The target was a TIGR03618 family F420-dependent PPOX class oxidoreductase from Chloroflexota.

Target sequence: MPNIDDITPALAQQNTVVFTTYRRDGMPQQSLVSAGRFEDGFAFTTRMRNAKYLNLRRDPRCAMMLIGAGYRGYAVLDGEADVRSPETAEPDQLRLDLRAVYQAAAGREHPDWAEYDAVMAEQGRAVILLRPARIVAQGLG

Starting minibinder sequence: DDEYEDFFEDIGKLLLLAVNEKDEKYREFFYEMAKNLMYSDKMKEYLSDGDNGKEFIKRVKEDAKHFAFKEELERFLELFEELYDEFFQ

This is the structural model for those sequences.
């Protein structure tokens, strides 16, 4: 059975994934996110006004689907989101978490962390951390 | 739920994938996906209403400046301009 360590190298090669949340009517709502390895799961940032954020505040169930580099193989991870935002998290820790998630997803440091912090605060950005409860993978390696 | 914010981000991410893709076939694929999402009936209706089209263009450019740098950003902005100039003819 695949585990987090099998997923991390694939994500480092191609970090854009399909992310699934659930609308009020129970139907899935999917979008693209840039994800990176963070703590014991995978995380990305989004704005509090995005549908995916609003959906997760109501219903923390979610999933990610990664298509492997070269479009070989895939993984699906599902579980519940840990939502860290101006509404739920300590400001100083959120600032650090946002930086760490950016660096993990982008594979590089931001050229101006002070500017990054200011923009993330202005945009009302949150960290969404998925800790996988289940992983299904085929063909990643 | 403001699903249009997610659509703005989707279009931007697809264009960024196109800019960074080394294989021409996959570059064209990502660009065409962004175009198809933008040309969907729902997006056309939304972008044609009031100032939504102008706000869309502004938002995508602002986001790109924080996630793309130097040559990558230049390529992104050129590709995005091509997309929206064609759309808003």
């Amino acid at each position: 059975m695949p585990n987090i360590d099998d997923i991390t190298p694939a994500l480092a090669q191609q970090n854009t994934v399909v992310f699934t949340t659930y609308r009020r009517d129970g139907m899935p709502q999917q979008s693209l996110v840039s994800a990176g390895r963070f703590e014991d799961g995978f995380a990305f940032t989004t704005r509090m006004r995005n549908a995916k954020y609003l959906n997760l505040r109501r219903d923390p169930r979610c999933a990610m689907m990664l298509i492997g580099a070269g479009y070989r193989g895939y993984a699906v991870l599902d579980g519940e989101a840990d939502v860290r935002s101006p509404e739920t998290a300590e400001p100083d820790q959120l600032r650090l978490d946002l930086r760490a998630v950016y660096q993990a997803a982008a594979g590089r440091e931001h050229p101006d962390w002070a500017e990054y912090d200011a923009v993330m605060a202005e945009q009302g950005r949150a960290v969404i951390l998925l800790r996988p409860a289940r992983i299904v993978a085929q063909g990643l390696g | 739920d403001d699903e249009y914010e997610d659509f703005f981000e989707d279009i931007g991410k697809l264009l960024l994938l196109a800019v960074n893709e080394k294989d021409e076939k996959y570059r064209e694929f990502f660009y065409e996906m962004a175009k198809n999402l933008m040309y969907s009936d729902k997006m056309k209706e939304y972008l044609s209403d009031g100032d939504n089209g102008k706000e869309f263009i502004k938002r995508v450019k602002e986001d790109a400046k924080h996630f793309a740098f130097k040559e990558e950003l230049e390529r992104f902005l050129e590709l995005f301009e091509e997309l929206y100039d064609e759309f808003f003819q």

Binding was never measured; all structures and outcomes described here were computational predictions.

The first design carried H66D, in helix 4 of the binder, and was disfavored by the calculation relative to the starting sequence. H66 had rested against target V119, whereas the mutant could not be placed reliably. A short, charged aspartate was probably a poor neighbor for that valine and the nearby target E115. The starting design remained the incumbent.

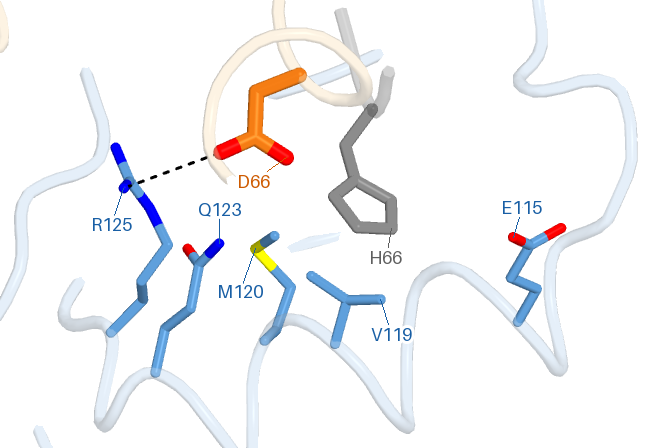
H66D near target E115, V119 and M120, with the old side chain in gray, the new one in orange and target residues in blue. In every panel, a dashed line is a polar contact in that particular model; the description keeps to bonds found in a majority of the models.

D1W, at the binder's amino terminus, was neither favored nor disfavored, and was not kept. The aspartate had only grazed target Q29, A51, N55 and R58, and the tryptophan found no stable partner, so its large ring apparently had nothing to bury itself against.

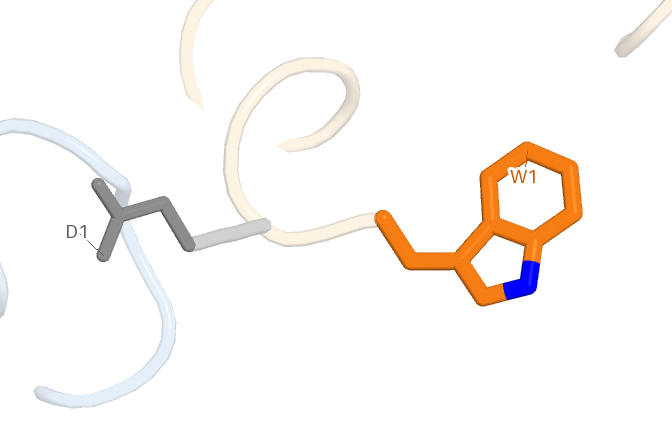
D1W, with the old binder superposed on the new pose and no target residue close enough to draw.

R59L/D63A/F67L, all in helix 4, was strongly disfavored. The mutations removed binder R59 from beside the like-charged target R47 and R49, but also eliminated the D63 salt bridge to target R47 and the F67 ring that lay against target Y102. No dependable complex was predicted, and the separate effects could not be resolved.

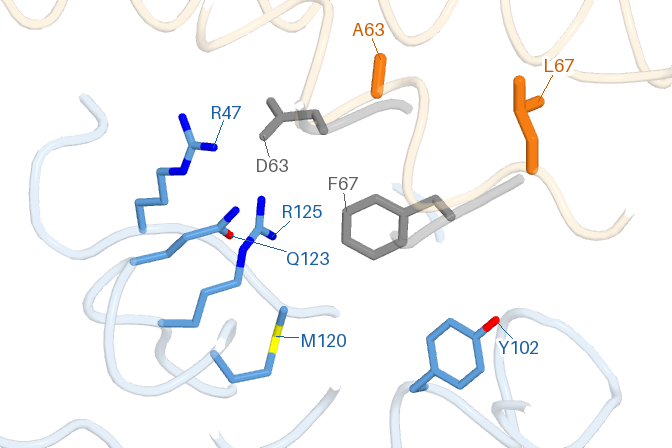
F67L and D63A, overlaid on the incumbent's pose near target R47, Y102 and R125.

D2G, at the start of helix 1, was strongly favored by the calculation and became the incumbent. D2 had made only marginal contact with target R49, A51 and L54, whereas G2 formed a hydrogen bond from its own backbone to that of A51. Binder D6 meanwhile stopped packing against target N50. Removing the side chain may have let the helix end settle more easily against the target.

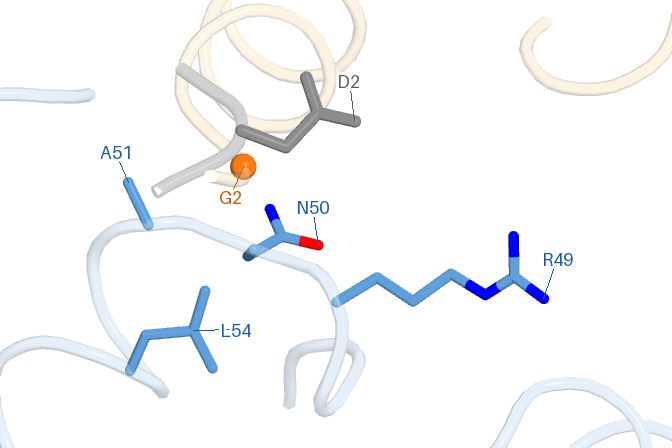
D2G beside target R49, N50, A51 and L54.

The next design, L14F/E21D/Y26F/F30V, spanned helix 1, the following loop and helix 2, and the calculation disfavored it heavily. In the incumbent, L14 touched target L32, while E21 hydrogen-bonded to target Y71 and the Y26 and F30 rings packed against that tyrosine. The mutant had no reliable placement. Crowding at L32 or a shorter reach toward Y71 could each have contributed.

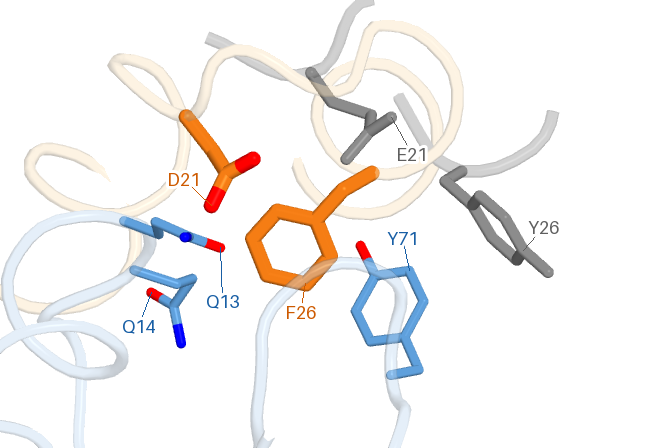
Y26F and E21D, superposed on the incumbent's pose near target Q13, Q14 and Y71.

G2S/E5S/D6Y/D10L, along helix 1, was also strongly disfavored. Binder E5 had lain against target R49 and N50, and D10 had hydrogen-bonded to the backbone of target L32. D6 had formed a salt bridge with target K52 and hydrogen bonds to N50 and the backbone of A51 and K52. Tyrosine and leucine were unlikely to reproduce these polar interactions, although the uncertain model could not show which mutation mattered.

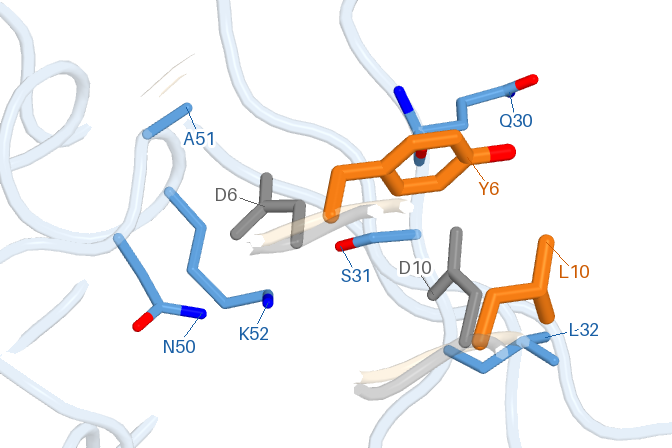
D6Y and D10L, overlaid on the incumbent's pose beside target S31, L32, N50, A51 and K52.

E3H, in helix 1, was disfavored. Glutamate and histidine alike merely brushed target Q29 and A51. Farther away, binder F67 gained a backbone hydrogen bond to target R108, and H66 lost one to target Y102. These contacts offered no clear explanation.

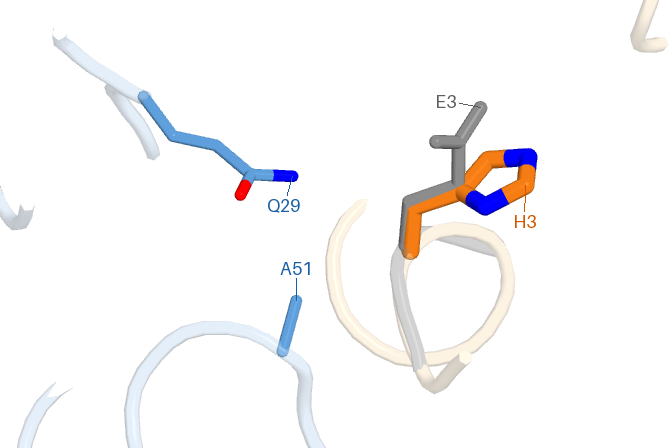
E3H next to target Q29 and A51.

For D6G/E21L/Y26I/D63Y, the calculation was strongly unfavorable and gave no trustworthy pose. The mutations removed the helix 1 carboxylate that engaged target N50, A51 and K52, replaced loop and helix 2 partners of target Y71, and abolished the helix 4 salt bridges from D63 to target R47 and R125. With several patches altered together, no single loss could be blamed.

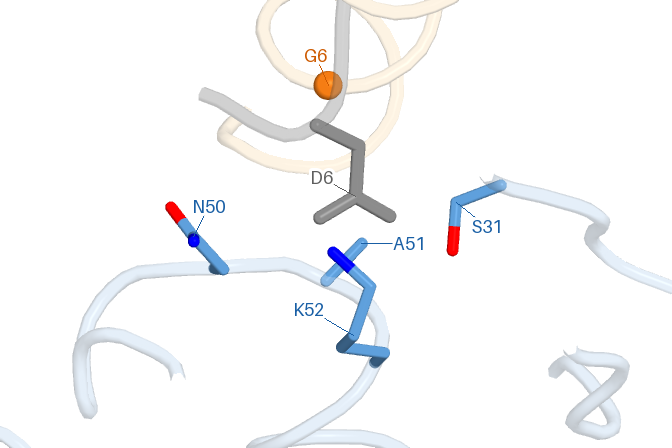
D6G with target S31, N50, A51 and K52.

G2D/H66N/A68L/F69P, which combined a reversion in helix 1 with changes in helix 4 and the next loop, was disfavored. Binder N66 still touched target V119 and H110 but lacked the backbone hydrogen bond that H66 had made to target Y102. P69 kept the contact with target R108 and lost that with P111, while L68, like the alanine, scarcely reached R108. The restored D2 retained the backbone bond to target A51, so that bond did not require glycine and could not fully explain the earlier benefit of D2G.

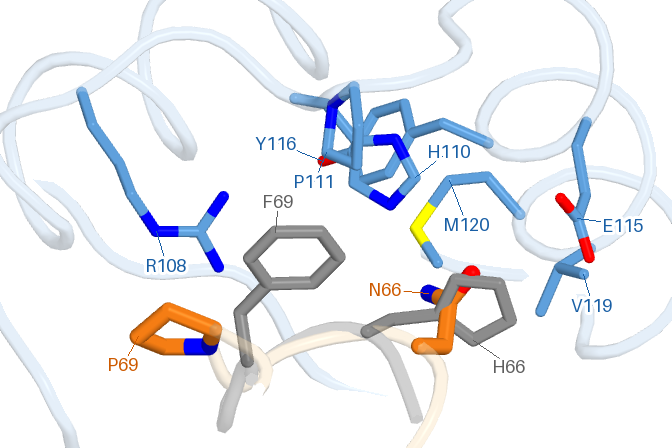
H66N and F69P among target R108, H110, P111 and V119.

With D63E alone, in helix 4, the design was disfavored by the calculation. Aspartate had paired with both R47 and R125 of the target, but glutamate paired only with R125. Nearby, binder H66 lost its hydrogen bond to target H110 and gained contact with M120. Since the charge was unchanged, the extra methylene probably displaced the carboxylate from a position serving both arginines.

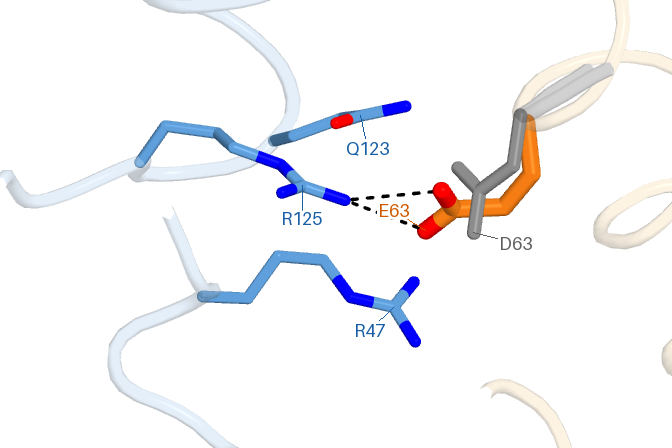
D63E beside target R47, Q123 and R125.

K13I, in helix 1, was favored and joined D2G in the incumbent. Isoleucine preserved the packing against target L32 and V33 while giving up the lysine's hydrogen bond to S34. A branched hydrocarbon plausibly suited this nonpolar stretch of strand better than a charged side chain. Elsewhere, binder E5 and A68 gained backbone hydrogen bonds to target N50 and R108, respectively, while E21 and F30 lost their contacts with target Y71.

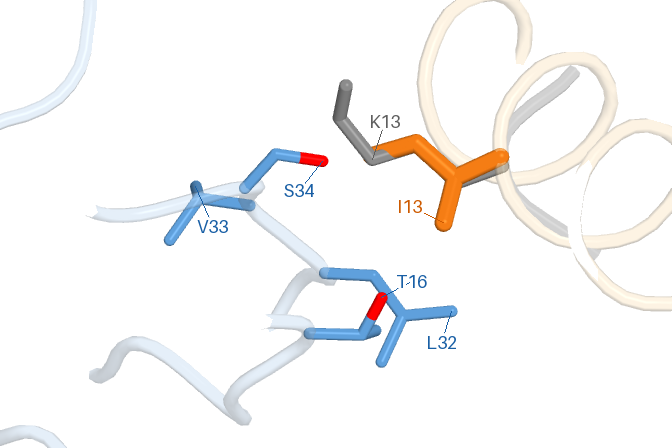
K13I against target T16, L32, V33 and S34.

D6N/D10M/I13R/L14I, again in helix 1, was disfavored by a wide margin and yielded no credible complex. It neutralized the binder aspartate paired with target K52, removed the carboxylate bonded to the target L32 backbone, returned a charge beside L32 and V33, and reshaped the adjacent binder leucine. Any of these changes might have disturbed the fit of the helix.

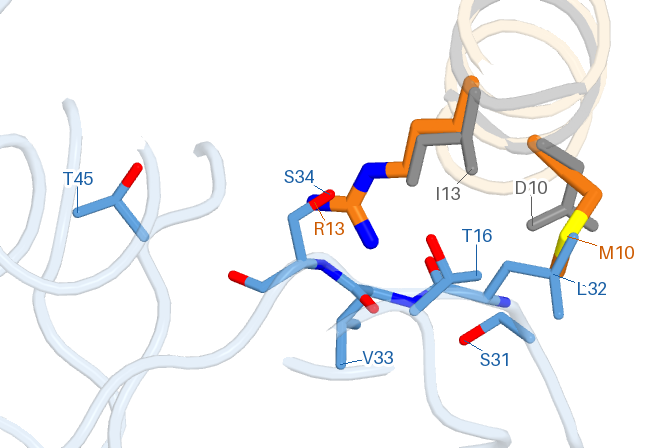
I13R and D10M, superposed on the incumbent's pose near target S31, L32, V33 and S34.

D1E/E3D/D63E/A68E altered the binder's amino-terminal end, helix 4 and the loop after it, and was strongly disfavored. E1 and D3 made new contacts with target L54 and Q29, respectively. However, E63 again reached only one target arginine, this time R47, and E68 lost the alanine's backbone bond to target R108. Hydrogen bonds from binder E5, E9 and H66 to target N50, T46 and Y102 also disappeared. The result was consistent with a cost from D63E, though its share was unknown.

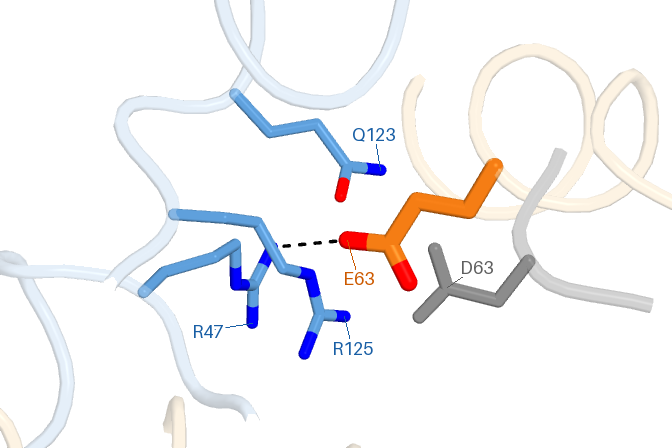
D63E with target R47, Q123 and R125.

E5T/D6T/D10S/H66L, in helices 1 and 4, was likewise strongly disfavored, and its pose was uncertain. Small hydroxyl side chains replaced the acids facing target R49, N50, K52 and L32, leaving position 6 unable to form its salt bridge. Leucine at binder position 66 could in principle pack against target V119, but its side chain could not hydrogen-bond to H110. Losses at either site may have been responsible.

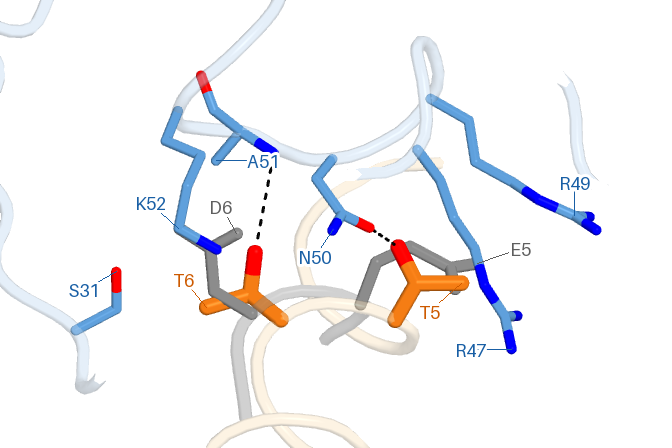
D6T and E5T near target R49, N50, A51 and K52.

E28K/H66Q/F67M, in helices 2 and 4, was favored by the calculation, and all three mutations were carried forward. Binder Q66 retained the histidine's interactions with target Y102, H110 and V119 and added a hydrogen bond to E115, as a long, neutral amide can. M67 made a backbone hydrogen bond to target R108, in place of the F67 packing against Y102 and R125. Binder A68 lost its bond to R108, while E72 gained a salt bridge there and F69 packed against target P111. Position 28 made no steady contact before or after, so the benefit more plausibly arose in helix 4, although no mutation was isolated.

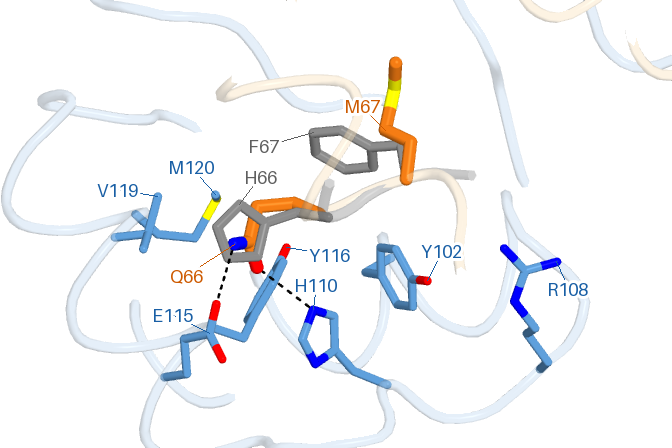
H66Q and F67M among target Y102, R108, H110, E115 and V119.

E5Y/D10T/N36A/R59I, spread over helices 1, 2 and 4, was favored and became the incumbent. Y5 exchanged the glutamate's salt bridge to target R49 for a hydrogen bond and extended its packing from R49 and N50 to R47. I59 also lay against R47, where binder R59 had brought like charges together. T10 preserved the hydrogen bond to the target L32 backbone, and position 36 still had no stable partner. Binder E9 gained a salt bridge to R47, and E21 and F30 regained contact with target Y71. Less repulsion and fuller packing around the target arginines offered a likely explanation for the set as a whole.

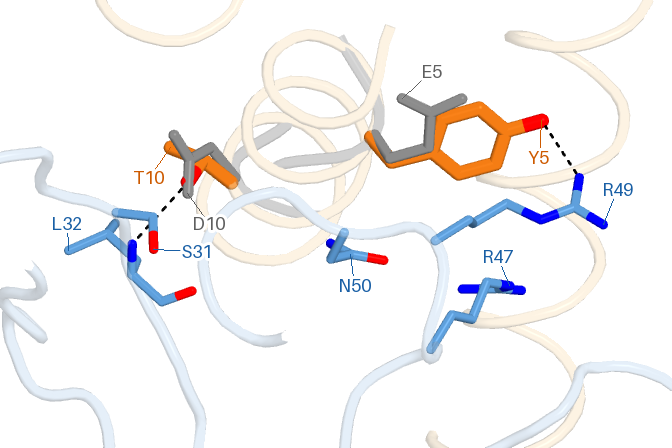
E5Y and D10T beside target S31, L32, R47, R49 and N50.

G2V/Y5H/E9Y/D63Y, in helices 1 and 4, was strongly disfavored and was discarded. E9 had hydrogen-bonded to target T46 and N50 and paired with R47 and K52, while D63 had bridged target R47 and R125. Bulky, neutral tyrosines probably left this basic patch poorly compensated, but without a reliable pose their effect could not be separated from those of G2V and Y5H.

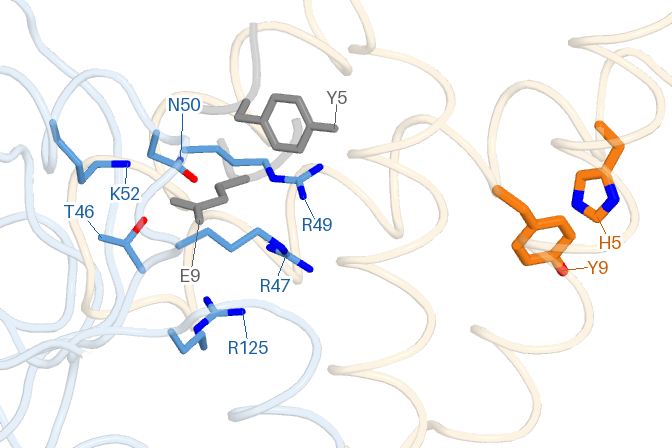
E9Y and Y5H, overlaid on the incumbent's pose near target T46, R47, R49, N50 and K52.

The best design overall therefore carried D2G/E5Y/D10T/K13I/E28K/N36A/R59I/H66Q/F67M. The calculation strongly favored it over the starting sequence and predicted its interface with confidence.

Final sequence: DGEYYDFFETIGILLLLAVNEKDEKYRKFFYEMAKALMYSDKMKEYLSDGDNGKEFIKIVKEDAKQMAFKEELERFLELFEELYDEFFQ

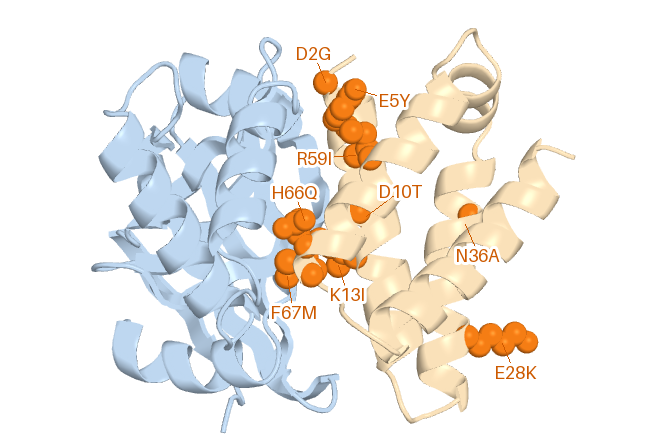
The final complex, with the target in pale blue, the binder in pale orange and side chains that differ from the start as orange spheres.

Taken together, the predictions favored a binder whose helices 1 and 4 met the target's basic patch with well-placed acids: D6 at target N50, A51 and K52, E9 at R47 and K52, and D63 between R47 and R125. Only position 63 among these was tested alone, and there aspartate was preferred to glutamate. On helix 1, single mutations supported glycine at position 2, beside target A51, and nonpolar isoleucine at 13, against target L32 and V33. Combined mutations supported tyrosine at 5 and isoleucine at 59 against target R47, a small hydrogen-bonding residue at 10 facing the L32 backbone, and glutamine at 66 with methionine at 67 near target Y102, H110 and E115. Binder E21, Y26 and F30 around target Y71, and F69 and E72 at target R108, were retained from the start.

The predictions argued against aspartate at binder position 66, histidine at 3 and, less directly, a positive charge at 59. Every design that replaced D6, E9 or D63 was disfavored, and added bulk at the amino terminus brought no predicted gain in binding.